Q: A tryptophan near the end of beta-microseminoprotein marks a site rich in cysteines and hydrophobic side chains. What does a nanobody need to fit there?

The target is: SCSFMPNERFPGDSTRECTDLKGNKHPINSKWQTDNCEACTCYETEIICCTLIATPVGYDKNKCQRIFKKEECKYIVVEKKNPKKTCPIDQWIL

The starting nanobody is: QVQLQESGGGLVQPGGSLRLSCAASGFTFDFYVDYWVRQAPEKGLEWVSTIFSFNNNTYYKDSVKGRFTVSRDNAKNTLYLQMNSLKPEDAAQYYCARKDIFSKEPPYRGQGTQVTVSS

Predicted structure:
């Protein structure tokens, strides 16, 4: 899934770049990665950020919990009472 | 110009195996999703499996999980689908597809390769 942010510039601003939420500058058509396992690109009118991982959503919410493993850029779904045991997943969001 | 070319289809008995290949050329985007879809006669396209370009995470339709394995060889720019324990319901035209994750355009799709499971 992707999110979009307007690339609004001040009147008279001749620079061709985007500013991300941390304040970093990125040229038009450049691509970069975030700490949240996303890839972003800068277009004239918008910044597009898309996830690089699928999100599990089809699992037993009462018995299981979803844990984000940031360093591995993945989710695991494990039992709440025994986190060493994985749970079945039957639906994902890409 | 971009191209996806599938190969490796054929006739196999139930329980047999096939390995499909998808050779990609001409693509310039770095962040993409590759997937296999299939279509039986007079049916719609059915998603089979997905692999992300950057982290190689894989995802499978439940009915093929444990029997099919998707993989990619980046040096050859080639996507693979290893199909084991084939069933008559797996018979279909198989297509690979590639989508730039940033684009709103539909995925690029190859011409397909036919998998036939004897009945």
């Amino acid at each position: 899934s992707c999110s979009f942010m307007p690339n609004e510039r001040f009147p008279g601003d001749s620079t061709r770049e985007c500013t991300d939420l941390k304040g970093n500058k990125h040229p038009i058509n450049s691509k970069w990665q975030t700490d949240n396992c996303e890839a972003c690109t800068c277009y004239e009118t918008e910044i597009i950020c898309c996830t690089l991982i699928a999100t599990p959503v089809g699992y037993d919410k009462n018995k299981c919990q979803r844990i984000f493993k940031k360093e591995e850029c993945k989710y695991i779904v494990v039992e709440k009472k025994n986190p060493k045991k994985t749970c079945p997943i039957d639906q994902w969001i890409l | 110009q971009v191209q996806l070319q599938e190969s490796g289809g054929g006739l196999v008995q139930p329980g047999g195996s096939l390995r499909l290949s998808c050779a990609a050329s001409g693509f310039t985007f770095d962040f993409y999703v590759d997937y296999w879809v299939r279509q039986a006669p007079e049916k719609g396209l059915e998603w089979v499996s997905t692999i992300f370009s950057f982290n190689n995470n894989t995802y499978y339709k439940d009915s093929v999980k444990g029997r099919f394995t998707v993989s990619r060889d980046n040096a050859k720019n080639t996507l693979y689908l290893q199909m084991n324990s084939l069933k008559p319901e797996d018979a279909a035209q198989y297509y690979c597809a590639r989508k730039d994750i940033f684009s709103k355009e539909p995925p690029y799709r190859g011409q397909g390769t036919q998998v036939t499971v004897s009945s």

A: Mutants offer clues. Their structures and binding effects are computed, and only experiments could confirm them. Numbering runs sequentially along each chain, without an antibody scheme.

Q: In the binder's CDR2 loop, Tyr59 rests against target Ala54 and Trp92 and hydrogen-bonds to the Ala54 backbone. What does Y59F do?

A: Predicted binding is about the same, so the start remains the current lead. Phenylalanine keeps both packing partners without the bond. Binder Asn57 gains a backbone bond to the target while Asn55 loses one, so the hydroxyl seems dispensable.

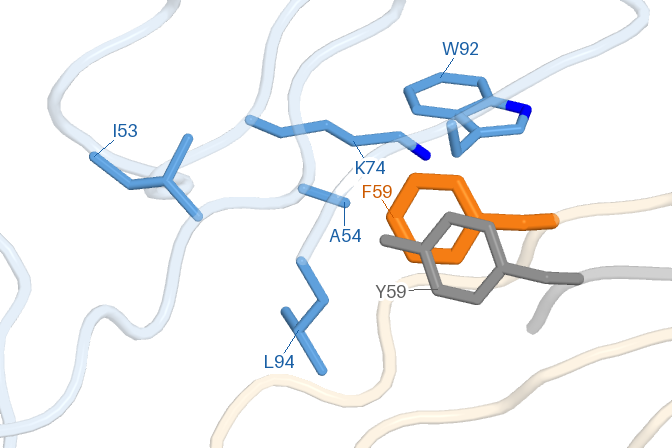
Y59F, with the old side chain gray, the new one orange, and target residues including Ala54 and Trp92 blue. Throughout, dashed lines are the polar contacts of just the one model drawn; the text follows the consensus of the predictions, so the two can differ.

Q: And Y59W, putting a larger ring beside those partners?

A: Predicted binding is weaker. No reliable pose emerges, so crowding by the indole is only a guess.

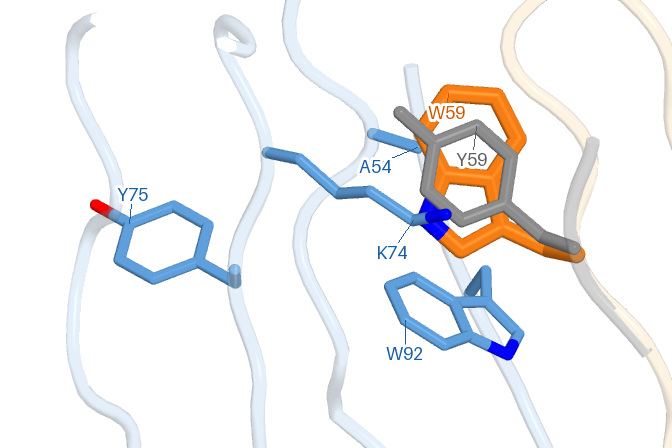
Y59W near target Ala54, Lys74 and Trp92, with the old binder overlaid on the new pose.

Q: In CDR3, Phe102 touches target Lys31, Ala39, Cys40, Thr41, Ile48 and Cys50. How does F102K fare?

A: The modelled interface deteriorates sharply, and the binder cannot be placed with confidence. A flexible, charged chain probably substitutes poorly for a flat ring on this largely nonpolar patch.

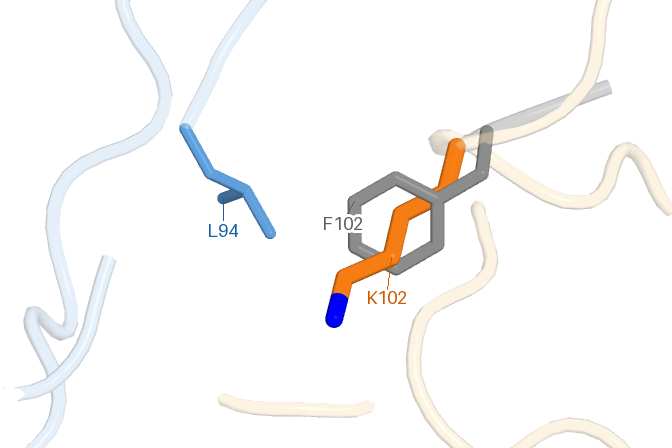
F102K near target Leu94, with the two binders superposed.

Q: Y59S+K104F changes the tyrosine beside target Ala54 and Trp92, plus a CDR3 lysine touching target Phe4. What follows?

A: Weaker predicted binding, with a shifted pose. Ser59 bonds to the backbone of target Glu72, and Phe104 meets target Cys2, Phe4, Ile48 and Cys50. Losing the tyrosine's packing may outweigh those gains, but the two effects cannot be separated.

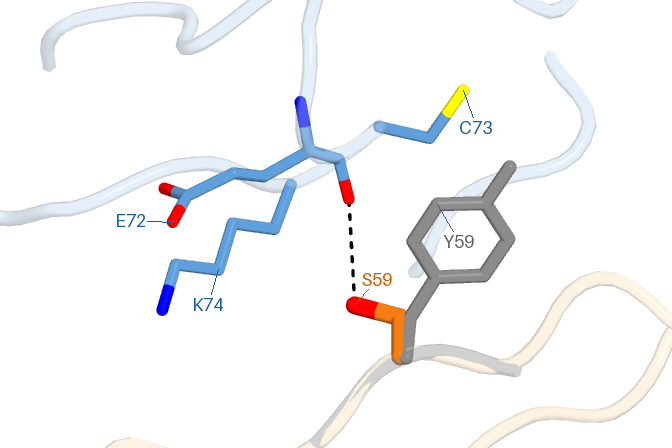
Y59S near target Glu72, Cys73 and Lys74, with the binders superposed.

Q: What if that tyrosine alone changes, through Y59I?

A: Predicted binding holds level, and the current lead stays. Isoleucine still reaches target Ala54 and Trp92, suggesting that moderate hydrophobic bulk matters more here than aromaticity.

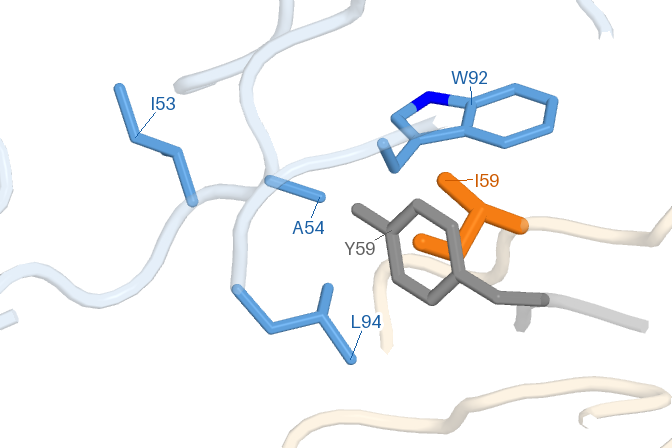
Y59I beside target Ala54 and Trp92.

Q: Asn55 in CDR2 hydrogen-bonds to the backbone of target Leu52. What about N55R+F102K, which also replaces the ring lying against target Ile48 and Cys50?

A: Predicted binding is far weaker, with no dependable pose. F102K does similar damage alone, so this says little about the arginine.

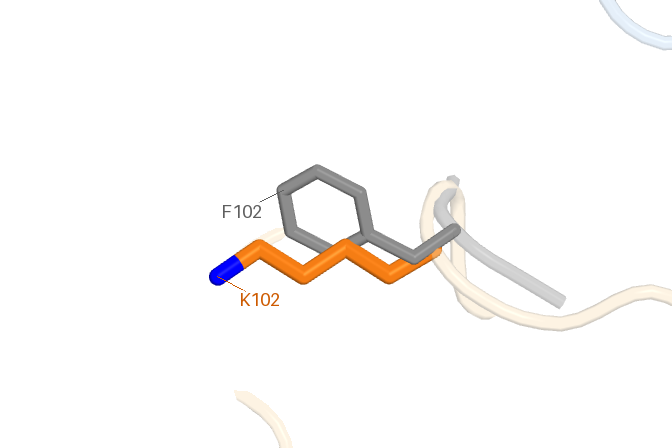
F102K with the binders superposed and no target residue near enough to draw.

Q: Phe52 in CDR2 lies against target Leu52, Ile53 and Leu94. What comes of F52W?

A: The modelled interface is comparable, and the mutation is not kept. Of those partners, tryptophan retains only Leu52, but binder Trp47 and Tyr59 pick up target Leu94, perhaps compensating.

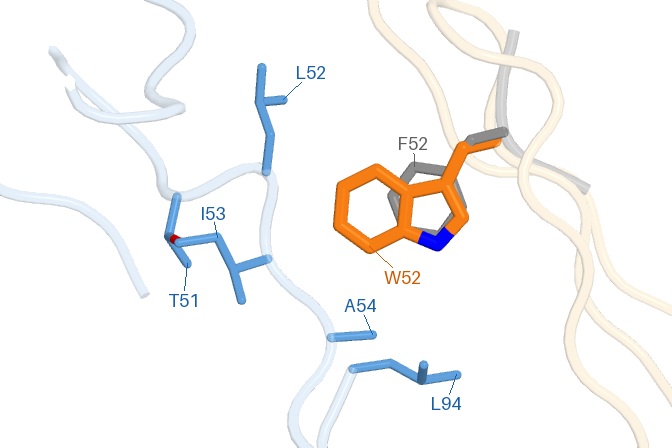
F52W beside target Leu52, Ile53 and Leu94.

Q: Nearby, binder Phe54 touches target Gln33 and Leu52. What does F54V do?

A: Predicted binding is stronger, making this mutant the current lead. Valine keeps both contacts, and binder Asn57 gains a hydrogen bond to the backbone of target Cys73. A compact hydrophobic group may supply the packing while letting the loop settle better.

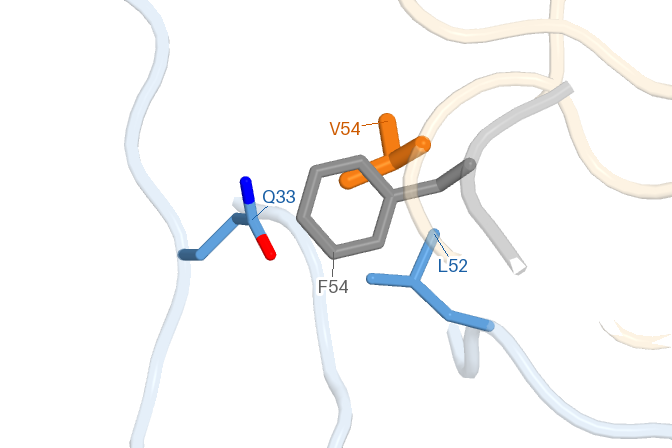
F54V beside target Gln33 and Leu52.

Q: In CDR1, Phe31 now contacts target Lys31, Gln33 and Ala39. How about F31L?

A: Predicted binding hardly moves, so phenylalanine stays. Leucine holds only target Lys31, which also gains a salt bridge with binder Asp30, possibly offsetting the lost packing.

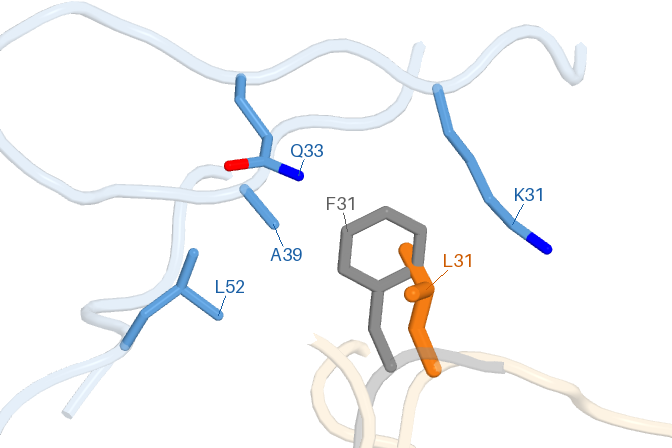
F31L beside target Lys31, Gln33 and Ala39.

Q: What happens with F102R, on the patch around target Ala39, Ile48 and Cys50?

A: Predicted binding is much weaker, and no trustworthy pose appears. Arginine fares like lysine despite its flat end group, which suggests that the patch needs a nonpolar partner.

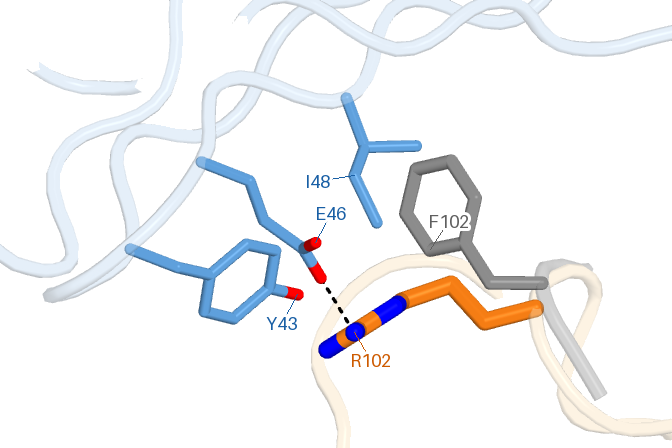
F102R near target Tyr43, Glu46 and Ile48, with the binders superposed.

Q: In the current lead, CDR1's Val33 grazes target Leu94, and binder Lys104 has no lasting contact. What about V33I+K104R?

A: The modelled interface improves slightly, and both mutations carry forward. Arg104 lies against target Phe4, while Ile33 has no consistent partner. Arginine's planar group may suit that ring, though neither mutation can take the credit alone.

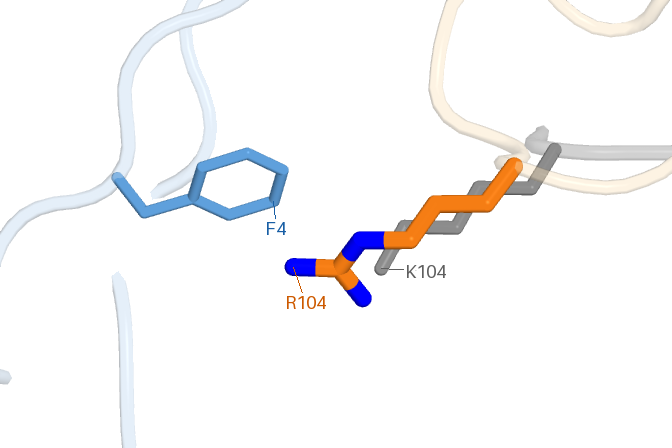
K104R beside target Phe4.

Q: Asn57 in CDR2 just brushes target Leu52, Ile53 and Cys73. What does N57V bring?

A: The modelled interface deteriorates. Valine only skims target Glu72, Cys73 and Lys74. Binder Thr58 and Tyr59 gain hydrogen bonds, but Asn55 loses its own and Arg104 leaves target Phe4. Asparagine may fit better because its amide can bond to the target's backbone.

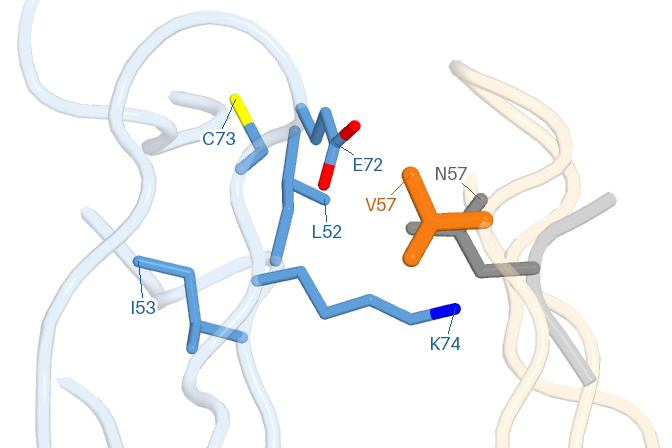
N57V near target Glu72, Cys73 and Lys74.

Q: I33V+F52Y reverts a binder residue with no steady partner and adds a hydroxyl to the ring touching target Leu52 and Leu94. The result?

A: Predicted binding is essentially unchanged, and neither mutation is adopted. Tyr52 contacts target Leu52 and Ile53, while Val33 stays unengaged. All three aromatics tried at binder position 52 reach target Leu52, which may be what counts.

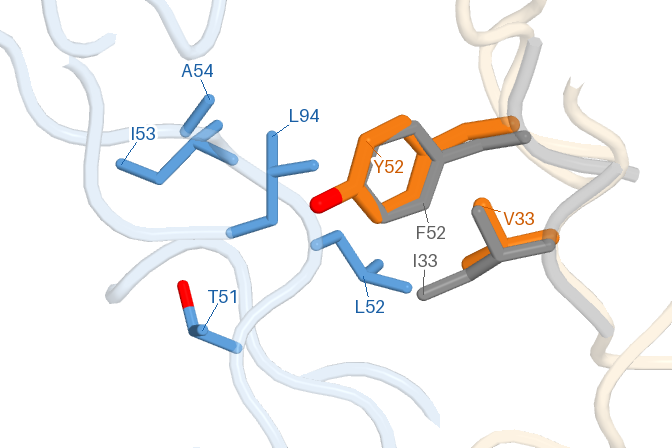
I33V+F52Y with target Leu52, Ile53 and Leu94.

Q: Tyr35 in CDR1 makes only glancing contact with target Leu94. What does Y35W do?

A: The modelled interface improves, and this becomes the current lead. Trp35 itself has no persistent target contact. In CDR2, Asn57 bonds to the backbone of target Glu72, and Thr58's backbone and Tyr59's side chain engage target Lys74, while bonds to target Leu52 and Ala54 disappear. The effect may be indirect, as the contacts do not explain it.

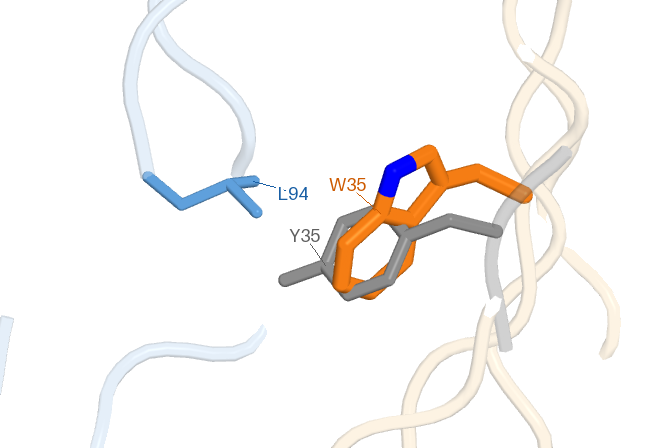
Y35W with target Leu94.

Q: Binder Arg104 leans on target Phe4. How does R104I compare?

A: Predicted binding is similar, and arginine is retained. Isoleucine finds no regular partner, so that contact appears to contribute little.

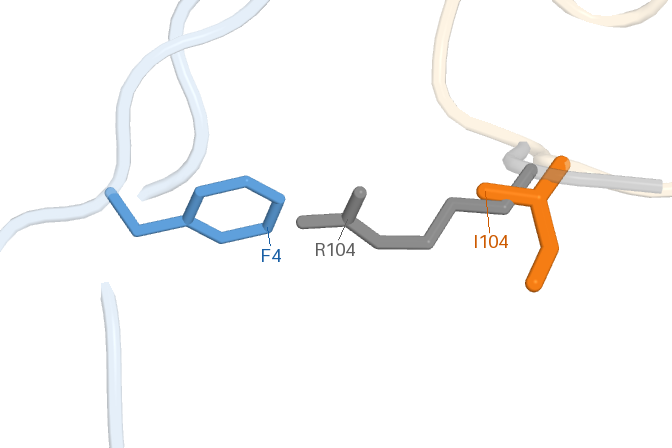
R104I with target Phe4.

Q: Binder Phe31 covers target Lys31 and Ala39, and Val54 meets target Gln33 and Leu52. What about F31L+V54N?

A: The modelled interface deteriorates greatly. Leu31 scarcely reaches its partners, Asn54 keeps only Leu52, and CDR2 loses its links to target Glu72 and Lys74. F31L was neutral in an earlier lead, so suspicion falls on the polar asparagine or on the combination.

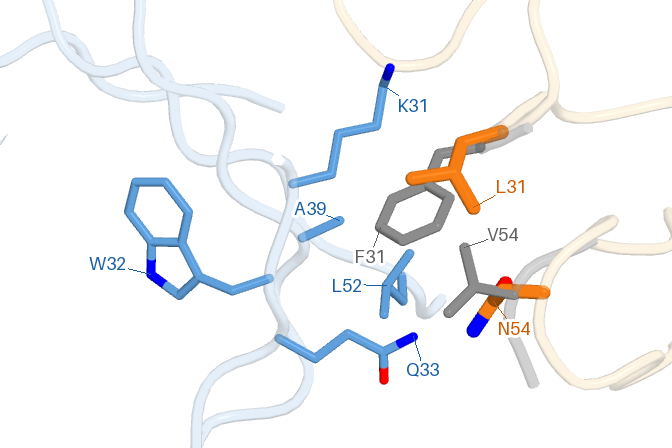
F31L+V54N beside target Lys31, Gln33, Ala39 and Leu52.

Q: Binder Asn57 bonds to the backbone of target Glu72, and CDR3's Ile101 touches target Cys50. What does N57Y+I101W give?

A: Far weaker predicted binding, without a credible pose. Either larger ring might crowd the interface, but the cause is unresolved.

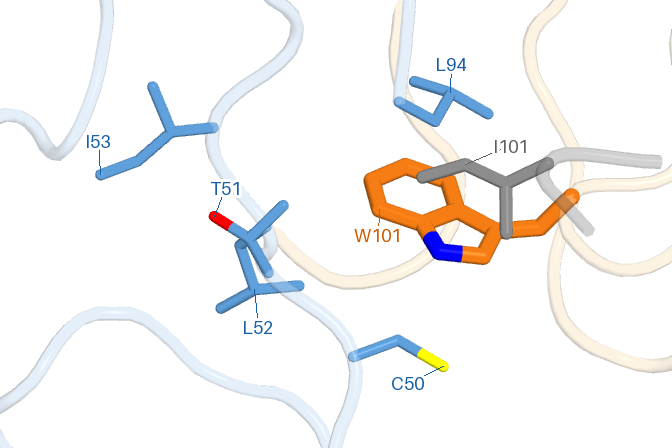
I101W near target Cys50 and Leu52, with the binders superposed.

Q: And F31E, replacing the ring against target Lys31 and Ala39 with an acid?

A: Predicted binding is much weaker, and the pose changes. Glutamate forms a salt bridge with target Lys31 but loses Ala39. The charge pair apparently cannot replace nonpolar packing, perhaps because it must compete with water.

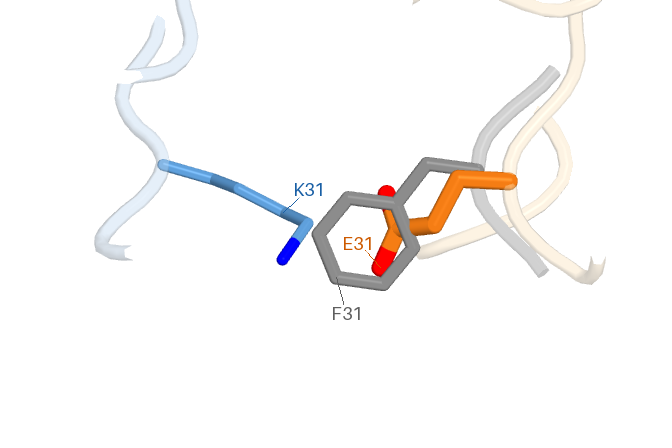
F31E beside target Lys31, with the binders superposed.

Q: Which design comes out best overall?

A: The one carrying V33I+Y35W+F54V+K104R. Its predicted binding is far stronger than the start's, with moderate confidence in the modelled interface.

Its sequence is: QVQLQESGGGLVQPGGSLRLSCAASGFTFDFYIDWWVRQAPEKGLEWVSTIFSVNNNTYYKDSVKGRFTVSRDNAKNTLYLQMNSLKPEDAAQYYCARKDIFSREPPYRGQGTQVTVSS

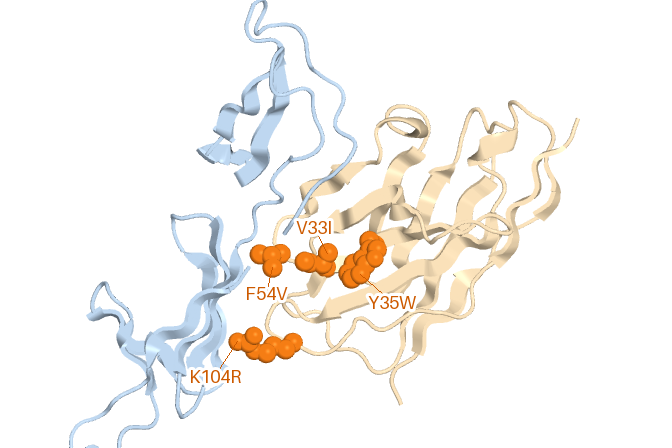
The final complex, with the target pale blue, the binder pale orange and the mutated side chains as orange spheres.

Q: What does this target want from a binder?

A: The predictions favor hydrophobic packing, most clearly from binder Phe102 on the patch around target Ala39, Ile48 and Cys50. Elsewhere on the binder, they favor phenylalanine or leucine at 31, a compact valine at 54 and an aromatic at 52, the last two meeting target Leu52. Position 59 accepts tyrosine, phenylalanine or isoleucine against target Ala54 and Trp92. Binder Asn57 offers a hydrogen bond to the target's backbone, Trp35 seems to help indirectly, and 104 is fairly tolerant.

They disfavor positive charge at 102, glutamate at 31, valine at 57 and tryptophan at 59. Serine at 59, asparagine at 54 and large rings at 57 and 101 also look risky, though those appear only in paired mutations.